# Mutations at the interface of a minibinder with ribosome-binding factor A

## The starting interface

The starting design was a helical minibinder of 79 residues, directed against bacterial ribosome-binding factor A.

Target sequence: MGSYRLSKVRELIREEASLIIQNELKDPRIGFVTVTDVKLSSDLRYAQIFVSILEDKEKRKQTLEGLKSATPYIRKEIGKRIKLRYAPEIRITFDKSLESKTKLIKLLGSLH

Starting binder sequence: SRLARLLERLFEQFLKKYGIDPWADLEEAMDRFVPYLAEKLKQFLREGKLTKGEVLQIVDIFVEFYRAMDVEYQRRQEQ

This is the structural model for those sequences.
């Protein structure tokens, strides 16, 4: 029961964070962002939102700065939309695992 | 799972072999682990110890492992 609720809340956060980040932020620093995963603590107090940014290093930095500035807004909106008594603390992180996956696949594919 | 345990063992062996503390700089540790992991997976493929499908499963397990390590890394930086 607890793991089902945790999984459900995580998926709701993923959906709402995607909508907010893609359609509802007005900061011009924010480029093209995809939410790739959400990790939610078992006590529902902390959510880490992983993002992919398909832009060069300088624009990526600007986008992450814009997302950091928008974090209090994103937290407030998520809490409202999924009707949690206390909105989790939000951290937005560039998804380094996907870059590493790409490198790993490339290295494995060099044998084919 | 069997494949998740294998990945964890390879990571532990990697850390021990090179004397790496992943909590000092996780991104650097993982950047160095990727080619190590690739070589071990290629070796296991050549030896018939893993199938191609199992190697692809390990790639997906690695993504989740990295994300989990990143969560823990961030928690440690807050202390």
């Amino acid at each position: 029961m607890g793991s089902y609720r945790l999984s459900k809340v995580r998926e709701l956060i993923r959906e709402e964070a995607s909508l907010i980040i893609q359609n509802e932020l007005k900061d011009p620093r924010i480029g093209f962002v995809t939410v790739t995963d959400v990790k939610l603590s078992s006590d529902l107090r902390y959510a880490q939102i992983f993002v992919s940014i398909l832009e060069d290093k300088e624009k990526r930095k600007q986008t992450l700065e814009g997302l950091k500035s928008a974090t209090p807004y994103i937290r407030k909106e998520i809490g409202k939309r999924i009707k949690l008594r206390y909105a989790p603390e939000i951290r937005i992180t560039f998804d380094k695992s996907l870059e590493s996956k790409t490198k790993l696949i490339k290295l494995l594919g060099s044998l084919h | 799972s069997r494949l998740a345990r294998l990945l964890e063992r390879l990571f532990e062996q990697f850390l021990k072999k090179y004397g790496i503390d992943p909590w000092a700089d996780l991104e650097e540790a993982m950047d160095r682990f990727v080619p190590y992991l690739a070589e071990k997976l290629k070796q296991f493929l050549r030896e018939g110890k893993l199938t191609k499908g199992e190697v692809l499963q390990i790639v997906d397990i690695f993504v989740e492992f990295y994300r989990a390590m990143d969560v823990e890394y961030q928690r440690r930086q807050e202390q």

Binder helices 2 and 3 lay against a target helix bearing L104, I105, L107 and L108. Helix 3 continued across the target strands carrying D37, K39, F50 and R91. All structures and outcomes described here were computed, and none was measured experimentally. Each design was made from, and compared with, the best design so far, and mutations were carried forward only where stated.

## Contacts around target K96

Our model estimated that E27D boosted binding, and the mutation was carried forward. Both acidic side chains rested against target K96, while binder D70 gained a hydrogen bond to target Q48. These contacts did not clearly explain the gain.

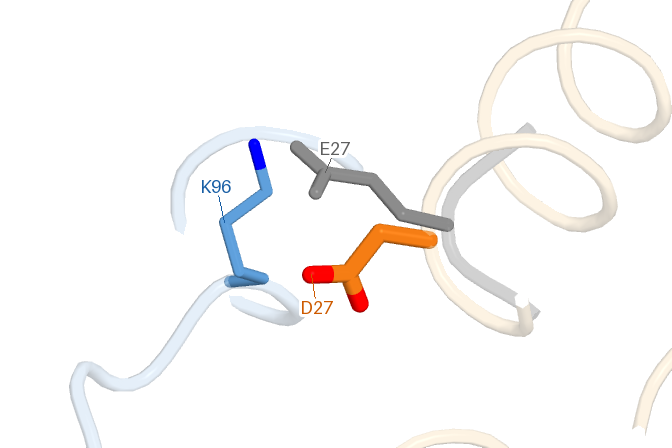
E27D beside target K96, with the old side chain in gray, the new one in orange and target residues in blue. Dashes in these pictures mark polar contacts in a single prediction; some don't hold up in repeat predictions, and the text doesn't count them.

With D27E, Y66H and Q74E together, predicted binding suffered. E27 formed salt bridges with target R60 and K96, H66 hydrogen-bonded to target S100, and E74 shifted from target R91 to T93. Binder D70 lost target Q48 and F50 and approached the like-charged D95. No single mutation could be blamed.

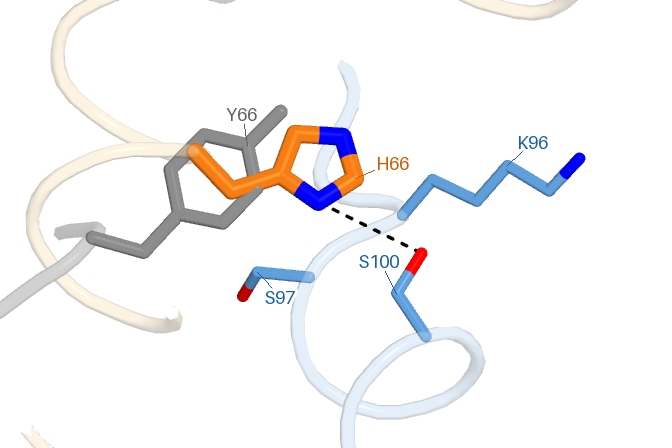
Y66H with target K96, S97 and S100.

## Helix 2 and the target's leucines

Judged against the best design so far, the K42Y variant's modelled hold was neither firmer nor looser. Lysine had hydrogen-bonded to the backbone of target L107 and touched L108. Tyrosine instead bonded to the backbone of target L111 and lay against L111 and H112, apparently an even exchange.

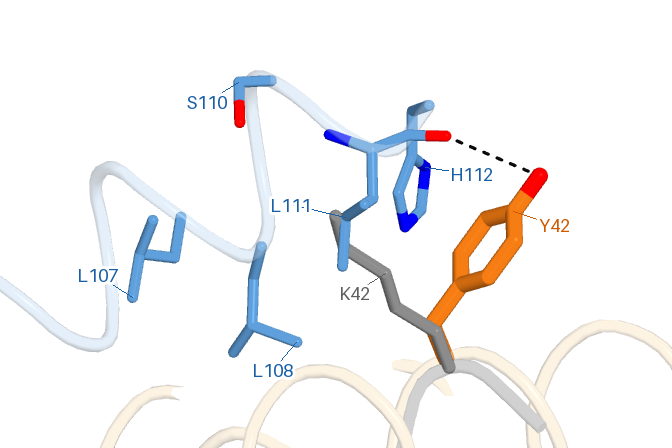
K42Y with target L107, L108, L111 and H112.

With K42L, predicted binding stayed put. Leucine gave up the backbone hydrogen bond but touched target L108 and L111, suggesting that nonpolar contact could substitute for it.

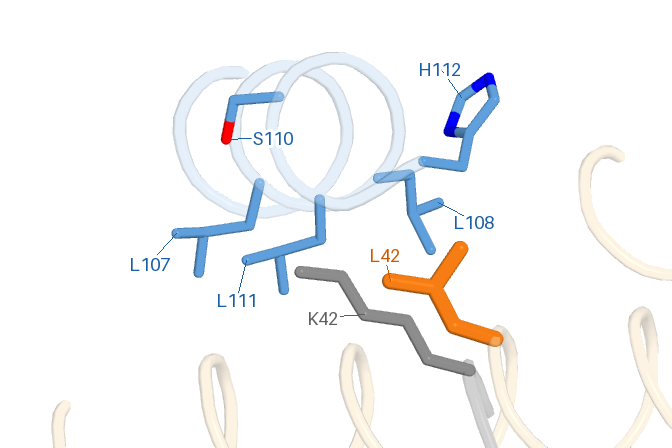
K42L with target L107, L108 and L111.

Once the binder acquired V34I, the complex was expected to be less stable. Isoleucine kept valine's contacts with target K103 and L104 and also reached S100. The extra methyl group may have crowded an already close fit.

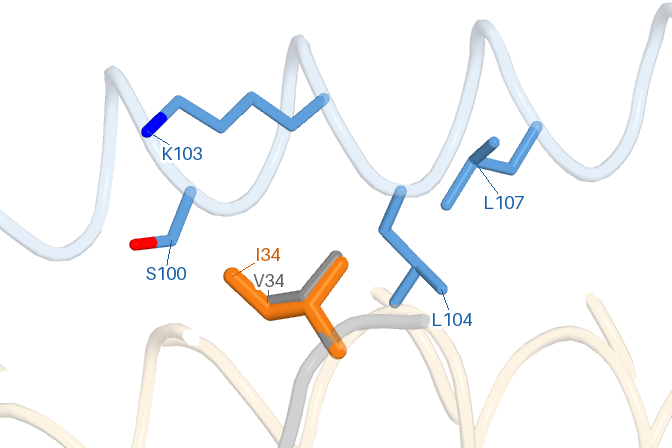
V34I with target S100, K103 and L104.

The model estimated that A38I greatly diminished binding. Alanine had touched target L107, and isoleucine reached L104 as well, but binder K42 lost its hold on target L107 and L108. The branched side chain probably kept the helices from sitting closely together.

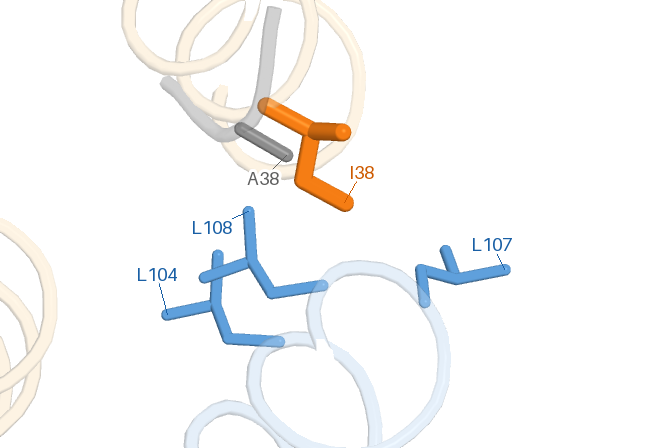
A38I with target L104, L107 and L108.

## Helix 3 along the target helix

For V59L, E64L and E78I combined, computed binding suffered. L59 retained valine's contacts with target K101, L104 and I105. However, the salt bridges from E64 to target K39 and from E78 to target R91 disappeared, as did the hydrogen bond from binder R67 to target S97. Lost polar pairing may have outweighed relief of the repulsion between E64 and target D37.

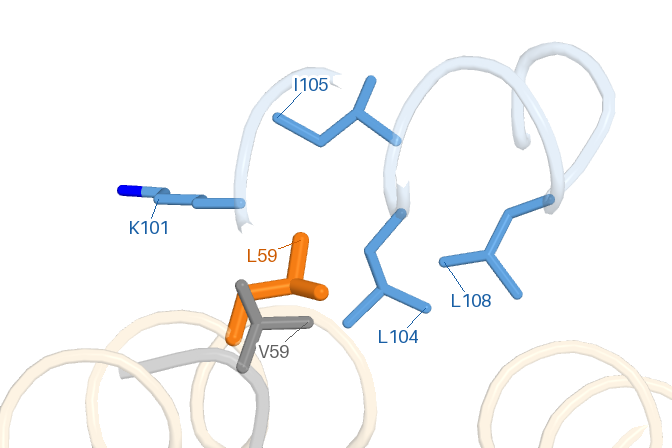
V59L with target K101, L104 and I105.

Against the best design so far, the Y66A variant's predicted hold was much looser. Tyrosine had spanned target K96, S97 and S100, whereas alanine reached only S97. Binder D70 and V71 also lost contacts with the target strands, so the ring may have helped to seat helix 3.

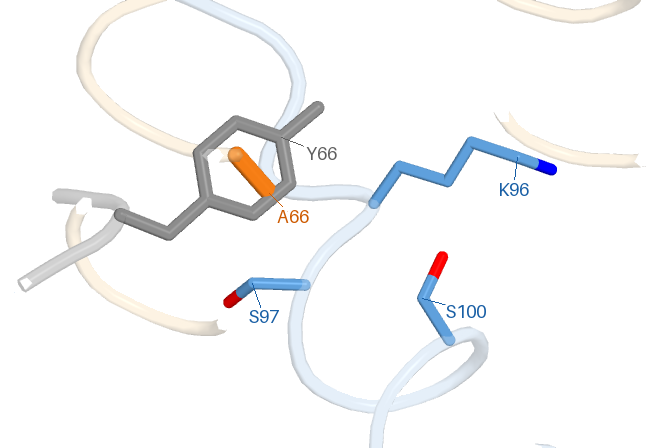
Y66A with target K96, S97 and S100.

## Binder leucines facing target L104 and L108

Modelled binding stayed about level with L37F. Phenylalanine touched target L104 as leucine had, while binder F62 lost that contact and V55 lost target L108. The ring seemed to be accommodated without net benefit.

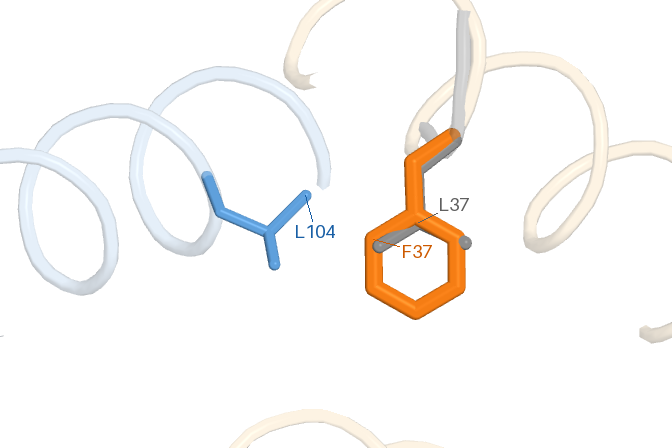
L37F beside target L104.

With L41F, the complex was expected to be about as stable as before. Phenylalanine added target L104 to leucine's contact with L108, but binder V55 and F62 again lost their contacts with these leucines, possibly cancelling the gain.

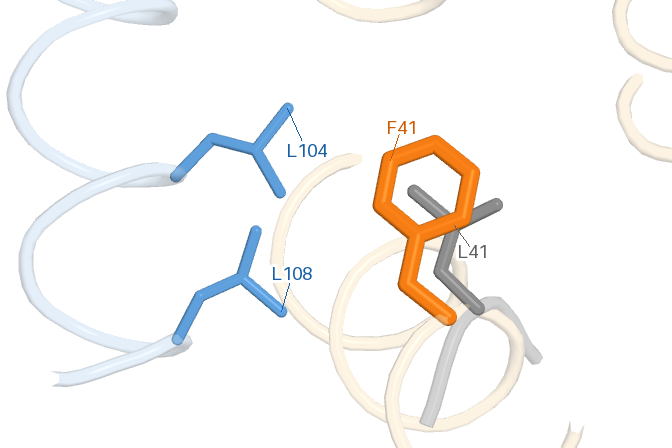
L41F with target L104 and L108.

## Helix 3 near the target's aspartates

Our model estimated that R67E sharply diminished binding. Arginine had formed salt bridges with target D37 and D95 and lain against F50. Glutamate kept the hydrogen bond to target S97 but paired with K39, which binder E64 lost as a partner. The new pairing apparently could not replace a positive charge between the aspartates.

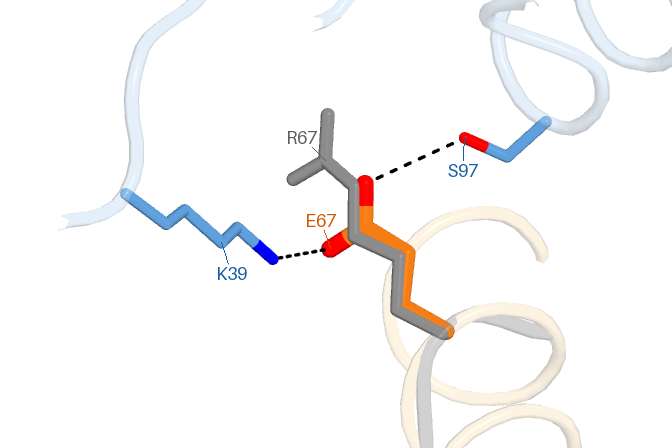
R67E with target K39 and S97, the old binder laid onto the new pose.

In the case of D70A, predicted binding improved, and the mutation was retained. Aspartate had hydrogen-bonded to target Q48 and touched F50, whereas alanine only grazed T93 and F94. Binder D25 and D31 gained salt bridges with target K57 and K96, respectively. Removing a negative charge near target D95 may have allowed a better fit.

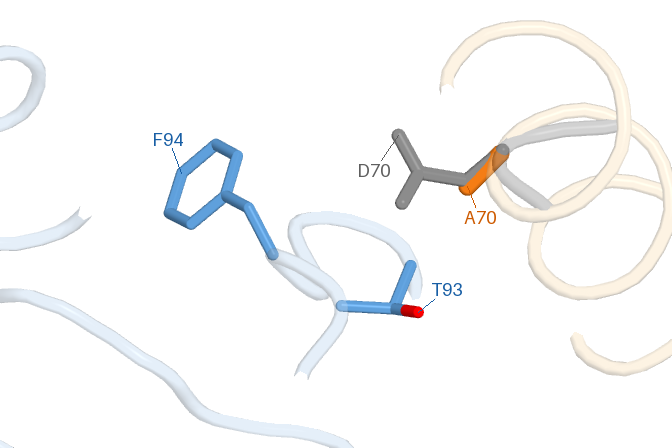
D70A with target T93 and F94, the old binder laid onto the new pose.

## The interface margins and helix 1

The design combining Q13E, D27E and A70S had a firmer modelled hold than the best design so far, and all three mutations were kept. Longer E27 formed salt bridges with target R60 and K96, while binder D25 lost target K57. S70, like alanine, only brushed target T93 and F94, and neither residue at binder position 13 made lasting contact. The new salt bridges may have helped, but E27D alone had been favorable earlier, and no mutation's share was isolated.

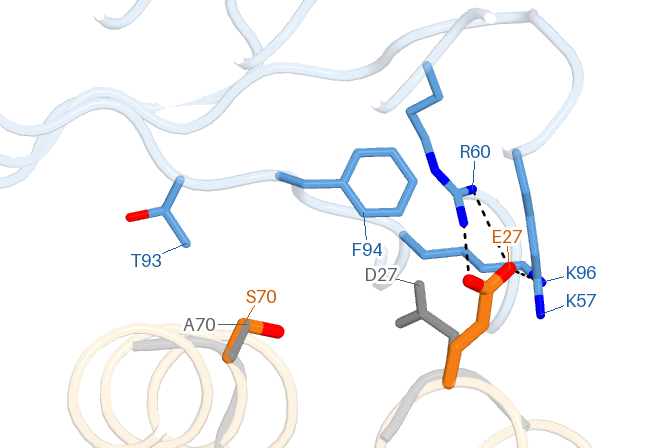
D27E and A70S with target K57, R60, T93, F94 and K96.

## The middle of helices 2 and 3

With R67N, predicted binding went down steeply. Asparagine preserved the contact with target F50 and the hydrogen bond to S97, but lost the salt bridges to D37 and D95. A neutral replacement thus also fared poorly, suggesting that arginine's charge and reach mattered.

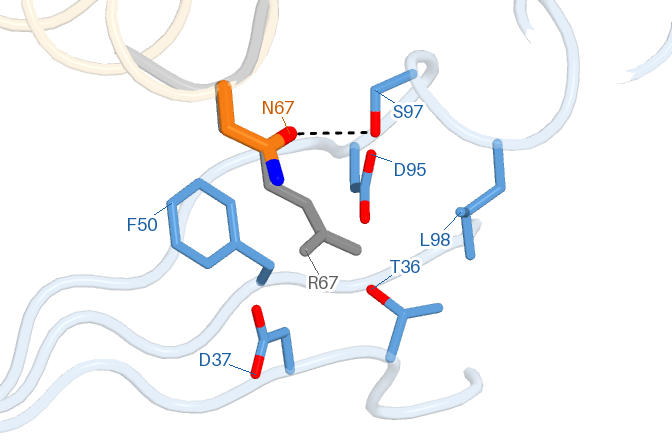
R67N with target D37, F50, D95 and S97.

Given V34F, the complex was expected to be far less stable. Phenylalanine touched target K103 and L107 but lost valine's contact with L104, which binder L37 also lost. As with isoleucine, the side chain was probably too large for the site.

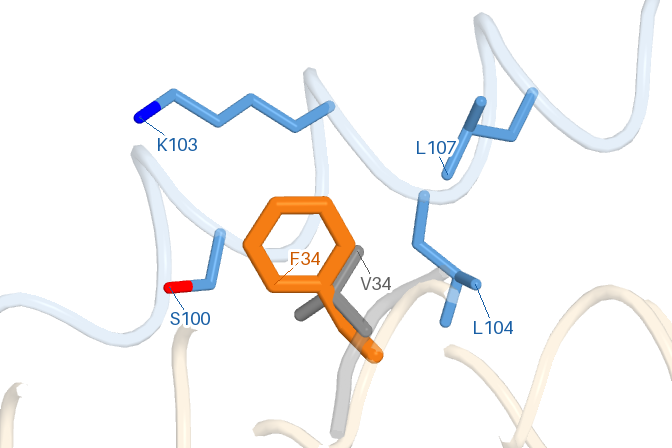
V34F with target K103, L104 and L107.

## The target strands and the adjoining helix

The model estimated that L41M, Q74T and E78L together diminished binding. M41 had only slight contact with target L108. Q74 had by now been hydrogen-bonding to target T93 and the I92 backbone, whereas T74 bonded to Q48. L78 gave up the salt bridge to target R91 and merely skimmed Y46. Any of these changes could have contributed.

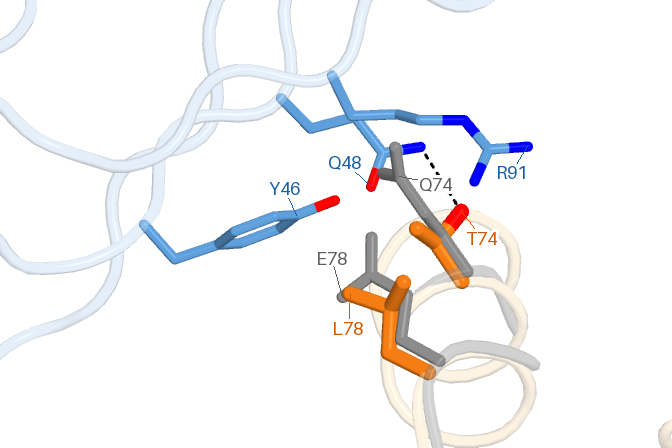
Q74T and E78L with target Y46, Q48 and R91, the old binder laid onto the new pose.

For E27Q, V34N and Q74N combined, computed binding suffered. Neutral Q27 lost the salt bridges to target R60 and K96, and shorter N74 lost glutamine's hydrogen bonds. N34 left target K103 and bonded to the backbone of S100 and L104, which apparently did not compensate.

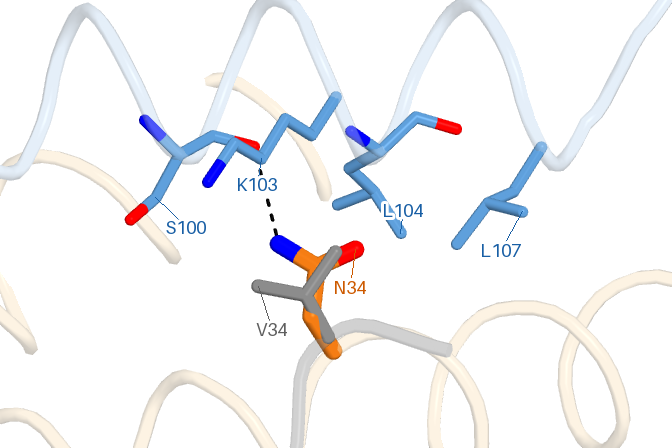
V34N with target S100, K103 and L104.

Relative to the best design so far, the variant with F62L, V71H and Q74V had a much looser predicted hold. L62 largely withdrew from target S100 and L104. H71 hydrogen-bonded to target Q48 but lost F50, and V74 exchanged its hydrogen bonds for contact with target Y46 and R91. Binder E27 and D31 lost their respective salt bridges to target R60 and K96, so the cause could not be localized.

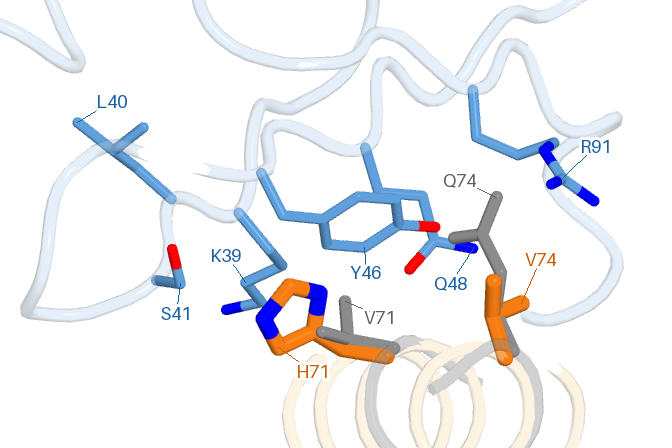
V71H and Q74V with target K39, Y46, Q48 and R91, the old binder laid onto the new pose.

With R67D, modelled binding went down greatly. Aspartate still touched target F50 and hydrogen-bonded to S97, but placed a negative charge beside D37 and D95. Repulsion probably compounded the loss of arginine's salt bridges.

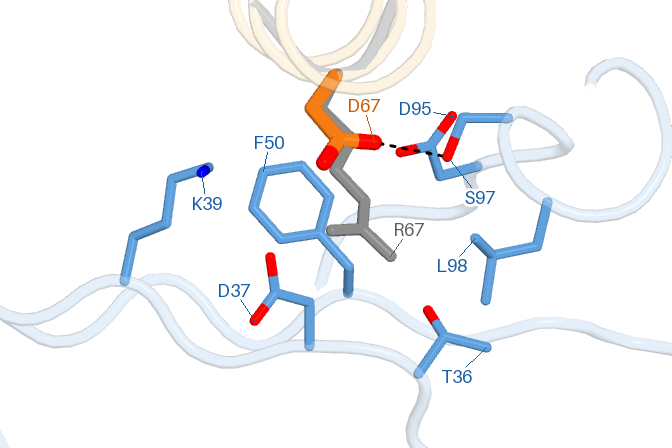
R67D with target D37, F50, D95 and S97.

## What the target wants from a binder

The best design overall came from the Q13E, D27E and A70S combination. Because position 27 had returned to glutamate, it differed from the start only by Q13E and D70S. It was predicted to bind far better than the start, with a confidently modelled interface.

Final binder sequence: SRLARLLERLFEEFLKKYGIDPWADLEEAMDRFVPYLAEKLKQFLREGKLTKGEVLQIVDIFVEFYRAMSVEYQRRQEQ

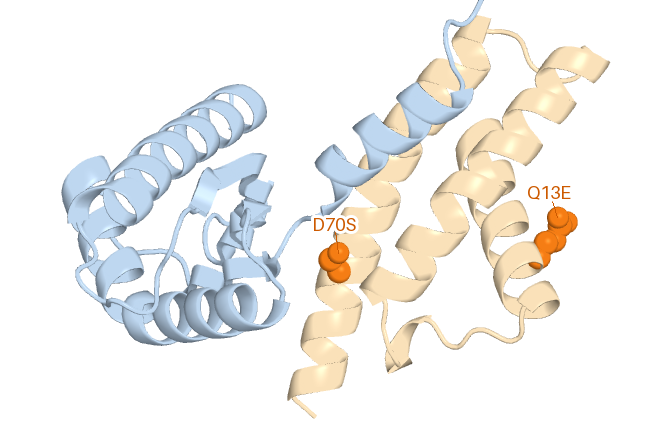
The final complex, with the target in pale blue, the binder in pale orange and side chains differing from the start as orange spheres.

The predictions favored a binder with arginine at 67, bridging target D37 and D95, and tyrosine at 66, lying across target K96, S97 and S100. Against the target's leucine-rich helix, they favored compact nonpolar side chains, valine at 34 and alanine at 38. Binder positions 37 and 41 tolerated phenylalanine, and position 42 tolerated leucine or tyrosine, all without gain. Position 70 did better with a small, uncharged residue.

Support was weaker for binder F62 against target L104, Q74 bonding to target I92 and T93, and E64 and E78 pairing with target K39 and R91, because these were changed only in combinations. An acidic residue at 27 suited the target's nearby positive charges, though the preferred length was unresolved. The predictions argued most clearly against added bulk at 34 or 38, truncation to alanine at 66, and loss of the positive charge at 67.